The target was a YbaB/EbfC family nucleoid-associated protein from Glycomyces: MTDRNQSRPDPEAMMARLEQMERDAKATLEKYENLRAQAEAEAVEVTSEDGLLRVKLNADGKVTELGIDERAMRRRQTLGPAIIELIDTAKARHAERMTRMAQEMLGDDLDLSAILNRIQQQ

The starting binder was a 125-residue nanobody: QVQLVESGGGLVQAGGSLRLACIASGRGSDNLPVAWFRQAPGKEREFVAAITGYTGIKYYGESVKGRFTISRDNAKNTVYLQMNRLKPEDTAVYFCAAARRLSGDPRSPSRYDFWGQGTQVTVSS

In silico complex, binder last:
């Protein structure tokens, strides 16, 4: 760092700052991609207490699997409401997981905020 | 109309147990999502536990997880709250609540359409 008044930045100090910003941006993207991959690998799955109904969501919160055990047909008159309730439960868990992951990313990384600020200044 | 009646409250020493019951009656009162909330003097109402209507999925507030258990007896149209290892901090009026809708945040009081009158639980130190 030069000892000058900062009215004219040193070209080498400017280049070093740009390189740091690039490293910070790449680290942020890598953390985001790791969190997204974790969310995809730990897709939400919810099962009714009796084990007869199961639903699975993908990382985007869309239903990808619905399991209905044959024993659930004994109560077929309540099957529709039960499936709706199960899907609602799964969507709520997905939303909660997404919120927790976002909070962990922000809480773990003061550098993430600094990187985003530097990008916006460009 | 759906009516909810709580019972089982009372005075108990710290470390003791109580079981609350929420008995639902009236047209359309079966298979409703039910939750317990509590309110201590000078504090806001706090979520305690909830159970879904059809799938039996259960939710607990962080301060009671591991100590309280919610369950449903469909034959009696009753939801129970078993409270173990009670602490003075558990002292409150406990309310059961039920919802007509199948969806919504189980922890939010605004989700629930029907409310009981409340039952006092007092835990002495």

The site was mostly helical, comprising target T78, P81, A82, I84, E85, L86, D88, T89, A92 and R93, with V46, T47 and L53 on strands and S48 and E49 in a loop. At the start, the binder's CDR2 lay over it from T52 to I57, while L102 of CDR3 rested on target P81 and I84, and binder S103 on target D88. Numbering is sequential along each chain, not by an antibody scheme.

Every structure and binding outcome here was computed, not measured. Each candidate was made from the best design up to that point, the parent sequence, and compared with it.

## Candidate 1: T55K

The thing to know about T55K is that it greatly weakened the predicted interaction. In the parent sequence, binder T55 sat against target S48, A82 and L86, made a backbone-to-backbone hydrogen bond with E49, and bonded to E85 through both backbone and side chain. The lysine variant could not be placed reliably. A long, charged side chain probably did not fit where the compact threonine had, and T55 stayed.

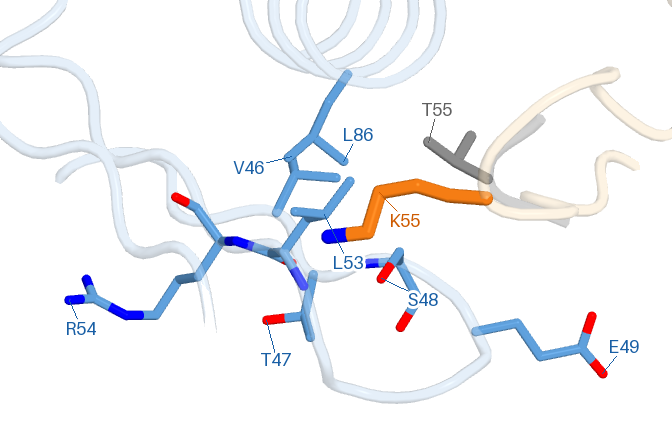
T55K laid onto the parent's pose near target S48, E49 and L86, with the old side chain gray, the new one orange and target residues blue. The close-ups each come from a single predicted structure, whose polar contacts are dashed; the text counts only contacts that most of the models share.

## Candidate 2: T52S, Y54F and R101K

Consider T52S and Y54F in CDR2, together with R101K in CDR3. Predicted affinity fell sharply. Binder T52 had leaned on target E85, Y54 had covered T78, P81, A82 and E85, and R101 had had no consistent partner. Each substitution was conservative, yet the combination gave no trustworthy pose. The loss could not be assigned to any one mutation, and all were dropped.

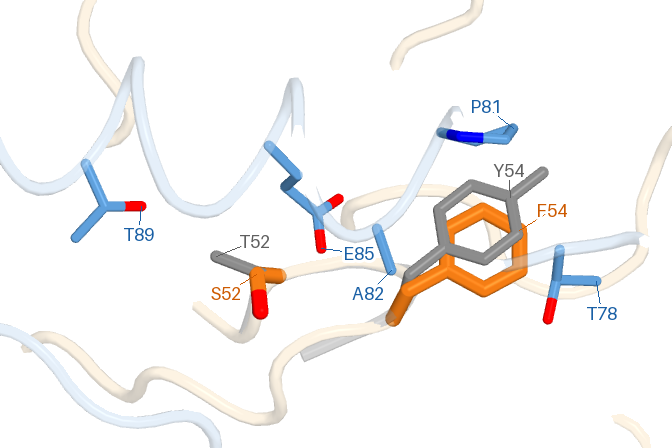
Y54F and T52S laid onto the parent's pose beside target T78, P81, A82, E85 and T89.

## Candidate 3: Y59D

With Y59D in place, the binder was predicted to bind better. The CDR2 tyrosine had only grazed target T89, and the aspartate made no lasting contact, so the contacts did not explain the gain. Removing a bulky ring from the edge of the interface may have helped. Y59D entered the parent sequence.

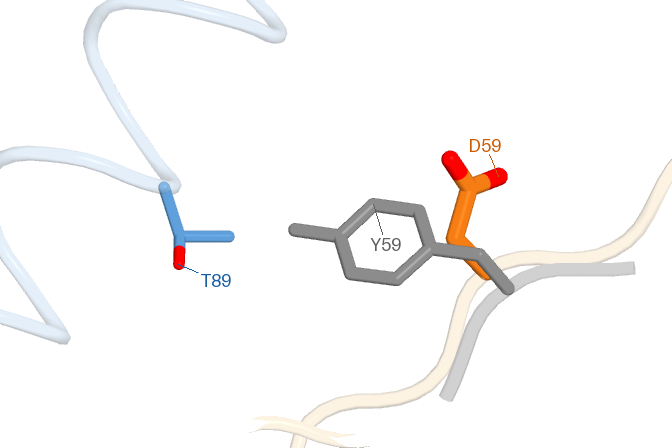
Y59D shown with target T89.

## Candidate 4: D105N, P106V and R107M

Once D105N, P106V and R107M were introduced into CDR3, the modelled binding was tighter. None of these positions held a steady contact with the target before or after. Elsewhere, binder T52 gained a hydrogen bond to target E85, and salt bridges formed from binder D59 to target R93 and from binder R101 to target D88. Binder L102 let go of P81 and I84, and S103 of D88.

Replacing a proline and two charged residues plausibly let the loop settle differently, though no single mutation could be credited. All three were carried forward.

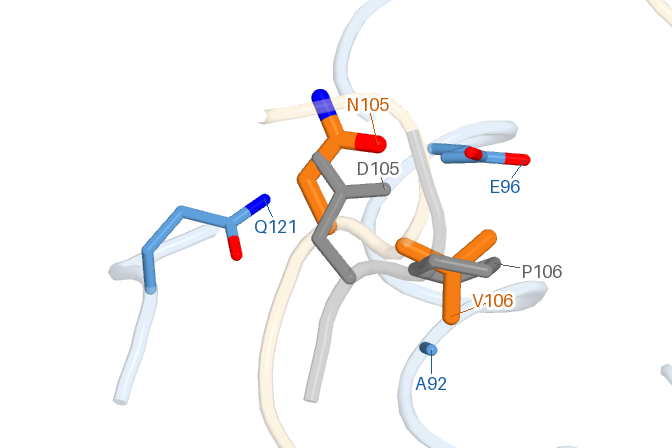
D105N and P106V, with the old binder laid onto the new pose, near target A92, E96 and Q121.

## Candidate 5: T52I, Y54P and D59Q

For T52I, Y54P and D59Q together, the predicted affinity was far lower. The parent had used binder T52 and the Y54 backbone to hydrogen-bond with target E85, the Y54 ring to cover the helix, and D59 to pair with target R93. The variant had no dependable pose. Isoleucine lacks a hydroxyl, proline a backbone NH and glutamine a charge, so several interactions were at risk at once. The parent sequence stood.

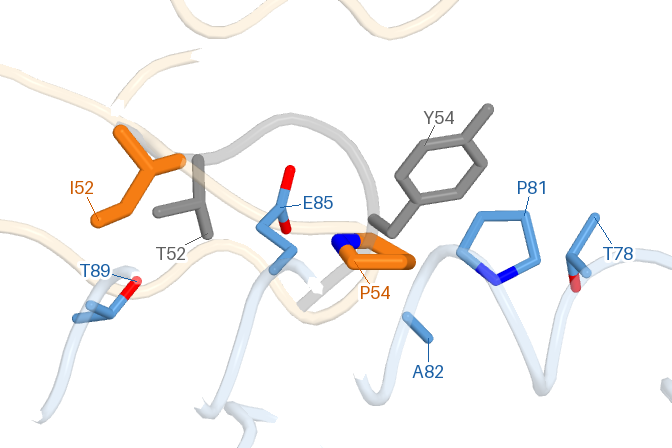
Y54P and T52I laid onto the parent's pose beside target T78, P81, A82, E85 and T89.

## Candidate 6: S103N

The main point about S103N is that it strengthened the predicted interaction. Binder S103 had no regular contact in this parent, whereas asparagine lay against target D88. Its slightly longer polar side chain may have reached the acidic surface more easily. S103N joined the parent sequence.

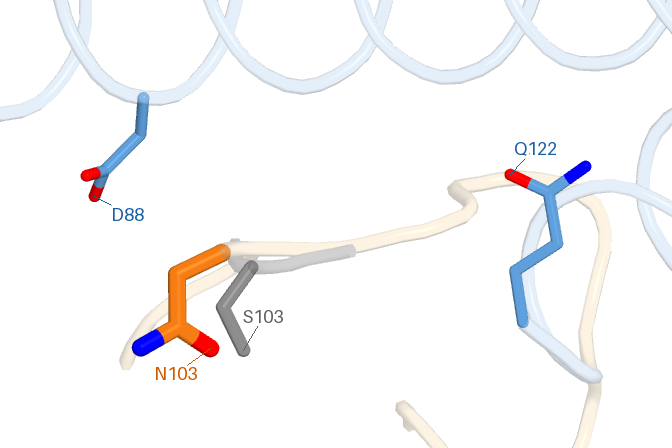
S103N shown with target D88 and Q122.

## Candidate 7: R101L

Take R101L. Relative to the parent sequence, it lowered the computed affinity. The binder's arginine had formed a salt bridge with target D88, and leucine found no stable partner. Binder N103 also came away from D88, while L102 moved against target E85. That new contact apparently did not make up for CDR3 losing its hold on D88, so R101 was retained.

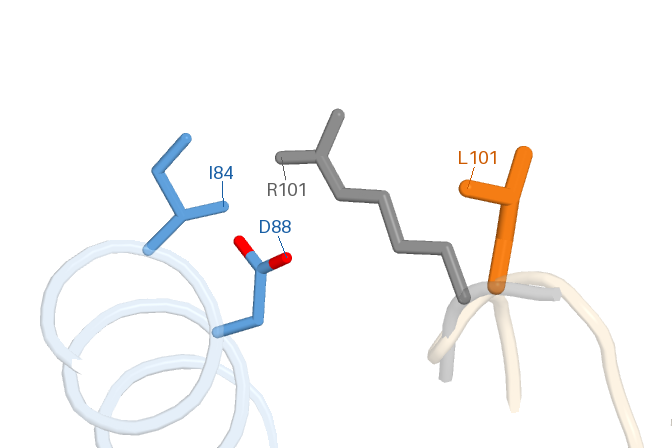
R101L shown with target I84 and D88.

## Candidate 8: L102F

With L102F in place, the binder was expected to bind about as well as before. Binder L102 had only brushed target D88, while phenylalanine spread across E85, D88 and T89. However, binder R101 lost its salt bridge to D88 and N103 its contact there. The ring seemed to trade one set of interactions for another, and it was not kept.

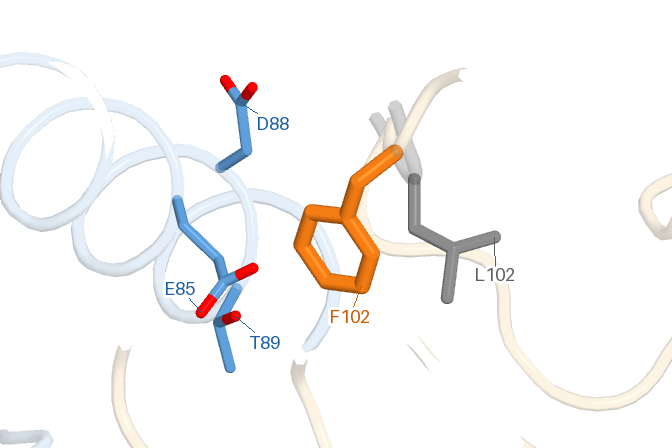
L102F shown with target E85, D88 and T89.

## Candidate 9: Y54L

Once Y54L was made, the modelled binding remained much as before. Leucine at this binder position still covered target T78, P81 and A82 and kept the backbone hydrogen bond to E85, giving up only the packing against E85. A sizeable aliphatic side chain appeared adequate for this largely nonpolar patch. With no gain, tyrosine stayed.

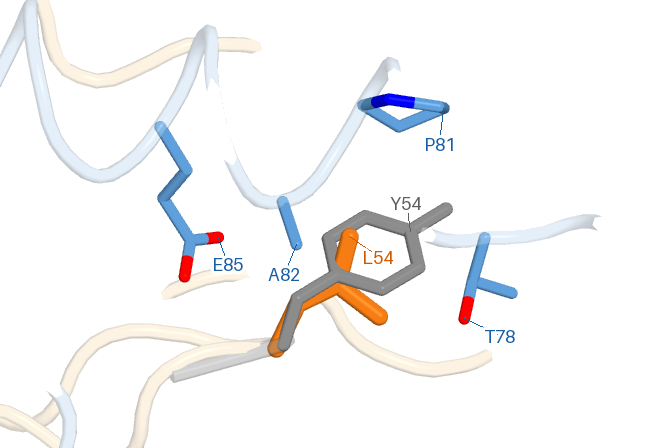
Y54L shown with target T78, P81, A82 and E85.

## Candidate 10: G53R

For G53R, the affinity prediction was essentially flat. Binder G53 had hydrogen-bonded to target E85 through its backbone, and arginine did the same without adding a salt bridge. The position seemed to contribute through its main chain, with room for a side chain that went unused. The parent sequence kept glycine.

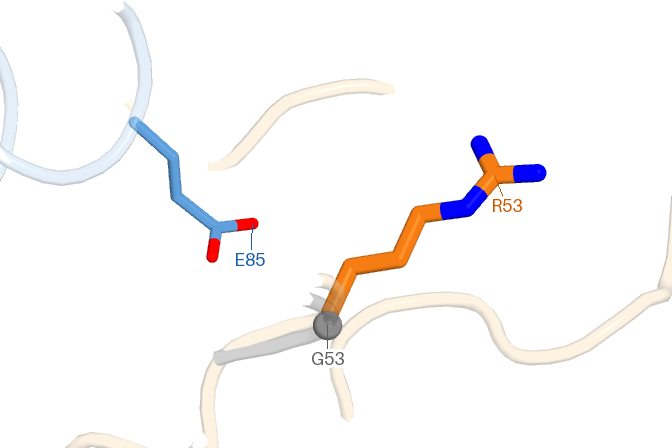
G53R shown with target E85.

## Candidate 11: N103I

The thing to note about N103I is that it left the predicted interaction about where it was. Binder N103 had rested on target D88, and isoleucine only skimmed it. Neither the amide nor close contact therefore looked essential, which left the earlier gain over serine only partly explained. N103 remained.

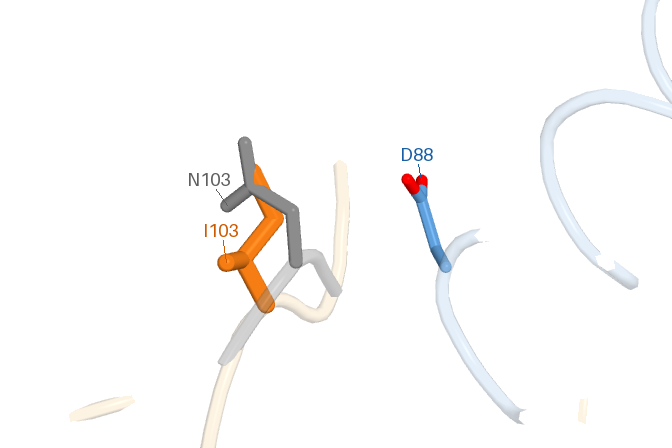
N103I shown with target D88.

## Candidate 12: Y54F

Consider Y54F on its own. The computed affinity was neither appreciably raised nor lowered. The binder's phenylalanine reproduced the tyrosine's contacts with target T78, P81, A82 and E85, backbone hydrogen bond included, so the hydroxyl looked dispensable. This pointed toward T52S, R101K or the combination as the trouble in candidate 2, although that had a different parent. Y54F was not carried forward.

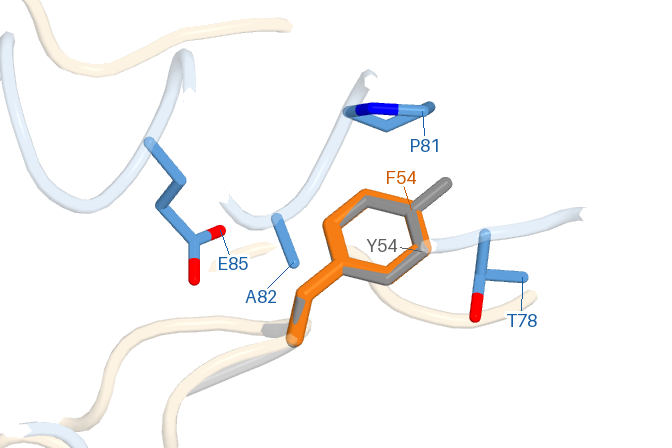
Y54F shown with target T78, P81, A82 and E85.

## Candidate 13: D59E

With D59E in place, the binder was predicted to bind much the same. Glutamate preserved the salt bridge that binder D59 had made with target R93. The flexible arginine could presumably accommodate an acid of either length, and the parent sequence was unchanged.

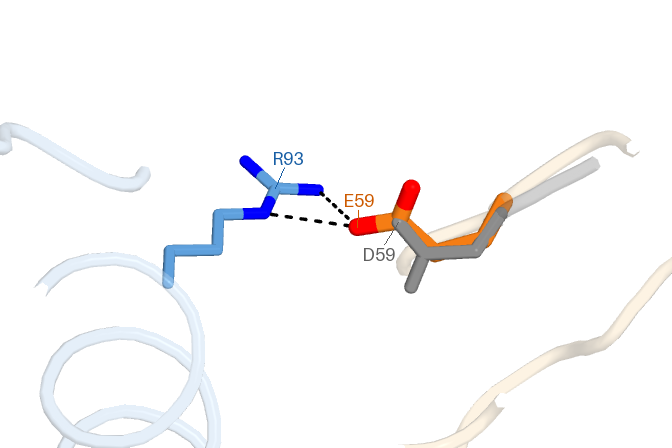
D59E shown with target R93.

## Candidate 14: T52N

Once T52N was introduced, the modelled binding was far looser. Binder T52 had both touched and hydrogen-bonded to target E85. Asparagine still touched it but bonded to T89 instead. Binder T55 gained packing against E85, while I57 lost target V46 and R101 lost its salt bridge to D88. The redirected hydrogen bond may have unsettled both loops, and threonine was retained.

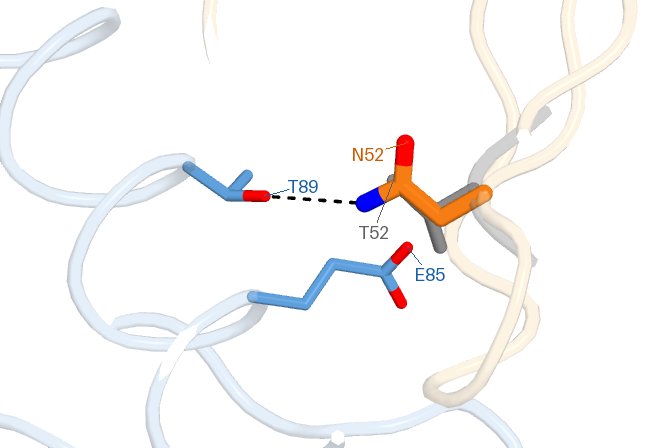
T52N shown with target E85 and T89.

## Candidate 15: T55R

For T55R, the predicted affinity dropped steeply. Binder T55 had been lodged among target S48, A82 and L86, with hydrogen bonds to E49 and E85, and the arginine variant yielded no credible pose. As with lysine, the nearby acids did not rescue a long basic side chain, which suggested that fit mattered more here than complementary charge. T55 stayed.

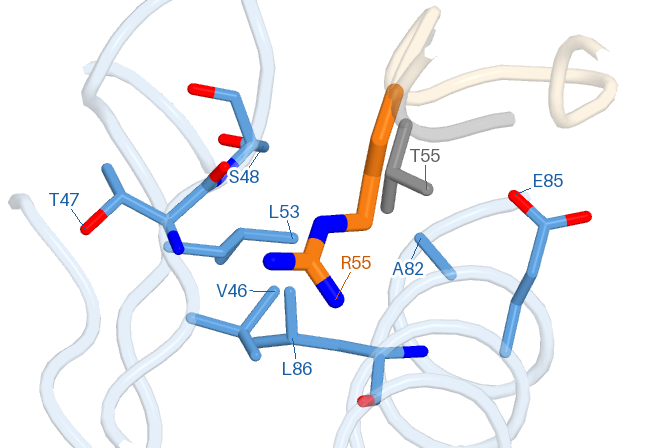
T55R laid onto the parent's pose among target V46, S48, A82, E85 and L86.

## Candidate 16: D59N

The point about D59N is that it scarcely altered the predicted interaction. Binder D59 had paired with target R93, and asparagine gave up that salt bridge without a replacement. The bridge thus seemed to add little, consistent with Y59D having helped before any bridge appeared. The parent sequence kept aspartate.

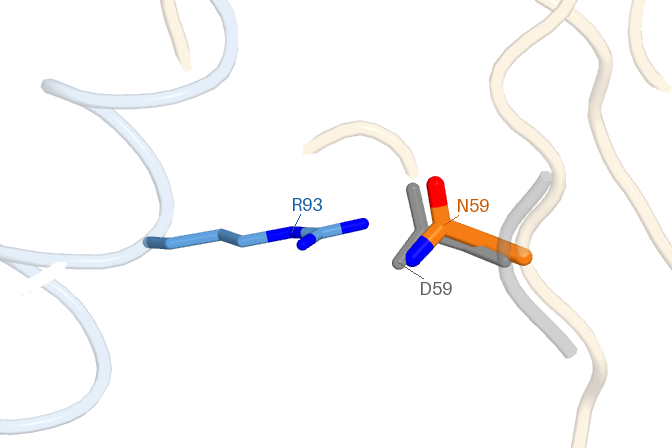
D59N shown with target R93.

## Candidate 17: Y54T

Take Y54T. Against the parent sequence, the computed affinity was greatly reduced. Threonine kept the binder's backbone hydrogen bond to target E85 and added one from its side chain, but lost the packing against T78, P81, A82 and E85. Binder T55 also slipped off target L86. Since leucine and phenylalanine had been tolerated, the likely shortfall was hydrophobic bulk, for which an extra hydrogen bond did not compensate. Y54 was retained.

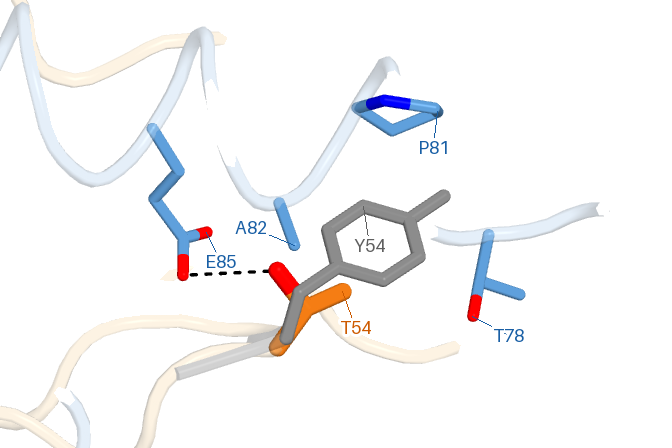
Y54T shown with target T78, P81, A82 and E85.

## Candidate 18: T52R, G53T and I57Q

With T52R, G53T and I57Q in place, the binder was predicted to bind far worse. In the parent, binder T52 and G53 had held target E85, and I57 had lain against V46, S48 and T89. The variant took a different pose: R52 met target E104 and formed a salt bridge with D108, the T53 backbone bonded to E104, and Q57 just reached K31. These contacts seemed a poor substitute for the original site, though the mutations could not be judged separately. None was kept.

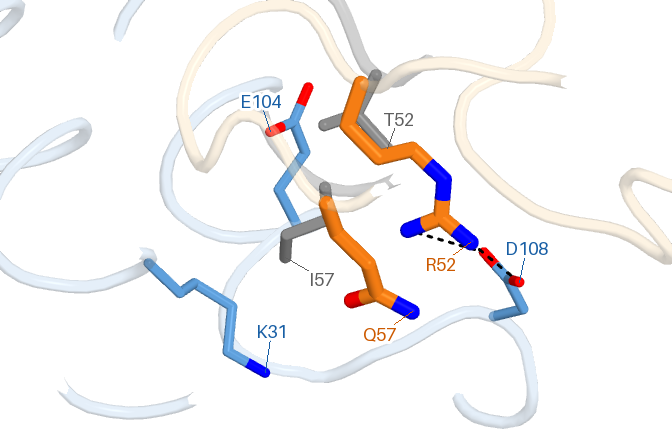
I57Q and T52R, with the old binder laid onto the new pose, near target K31, E104 and D108.

## The resulting design

The best design was candidate 6, carrying Y59D, S103N, D105N, P106V and R107M: QVQLVESGGGLVQAGGSLRLACIASGRGSDNLPVAWFRQAPGKEREFVAAITGYTGIKDYGESVKGRFTISRDNAKNTVYLQMNRLKPEDTAVYFCAAARRLNGNVMSPSRYDFWGQGTQVTVSS

It was predicted to bind far better than the starting nanobody, with moderate confidence in the modelled interface.

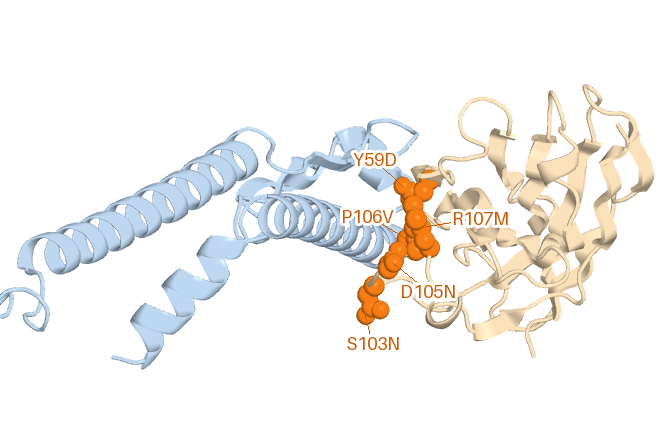
The whole final complex, with the target pale blue, the binder pale orange and the side chains that differ from the start as orange spheres.

## What the target wants

The predictions favored a CDR2 built around target E85, which took hydrogen bonds from the binder's T52, the G53 and Y54 backbones, and T55. Threonine was preferred at 52 and 55 over everything tried there. Position 54 needed a large hydrophobic side chain over target T78, P81 and A82, with tyrosine, phenylalanine and leucine all serving, while 53 tolerated arginine as well as glycine. Binder I57 against target V46, S48 and T89, and a salt bridge from binder K58 to target E49, completed this face, but neither was tested alone.

At the edge, the models favored aspartate over tyrosine at binder position 59, with glutamate or asparagine doing about as well. In CDR3 they favored R101 facing target D88, asparagine or isoleucine at 103, and N105, V106 and M107 as a set, whose benefit appeared to be indirect.

The predictions argued against long basic residues at binder position 55, asparagine at 52, a small polar residue at 54, leucine at 101, and the combined mutations that included position 52.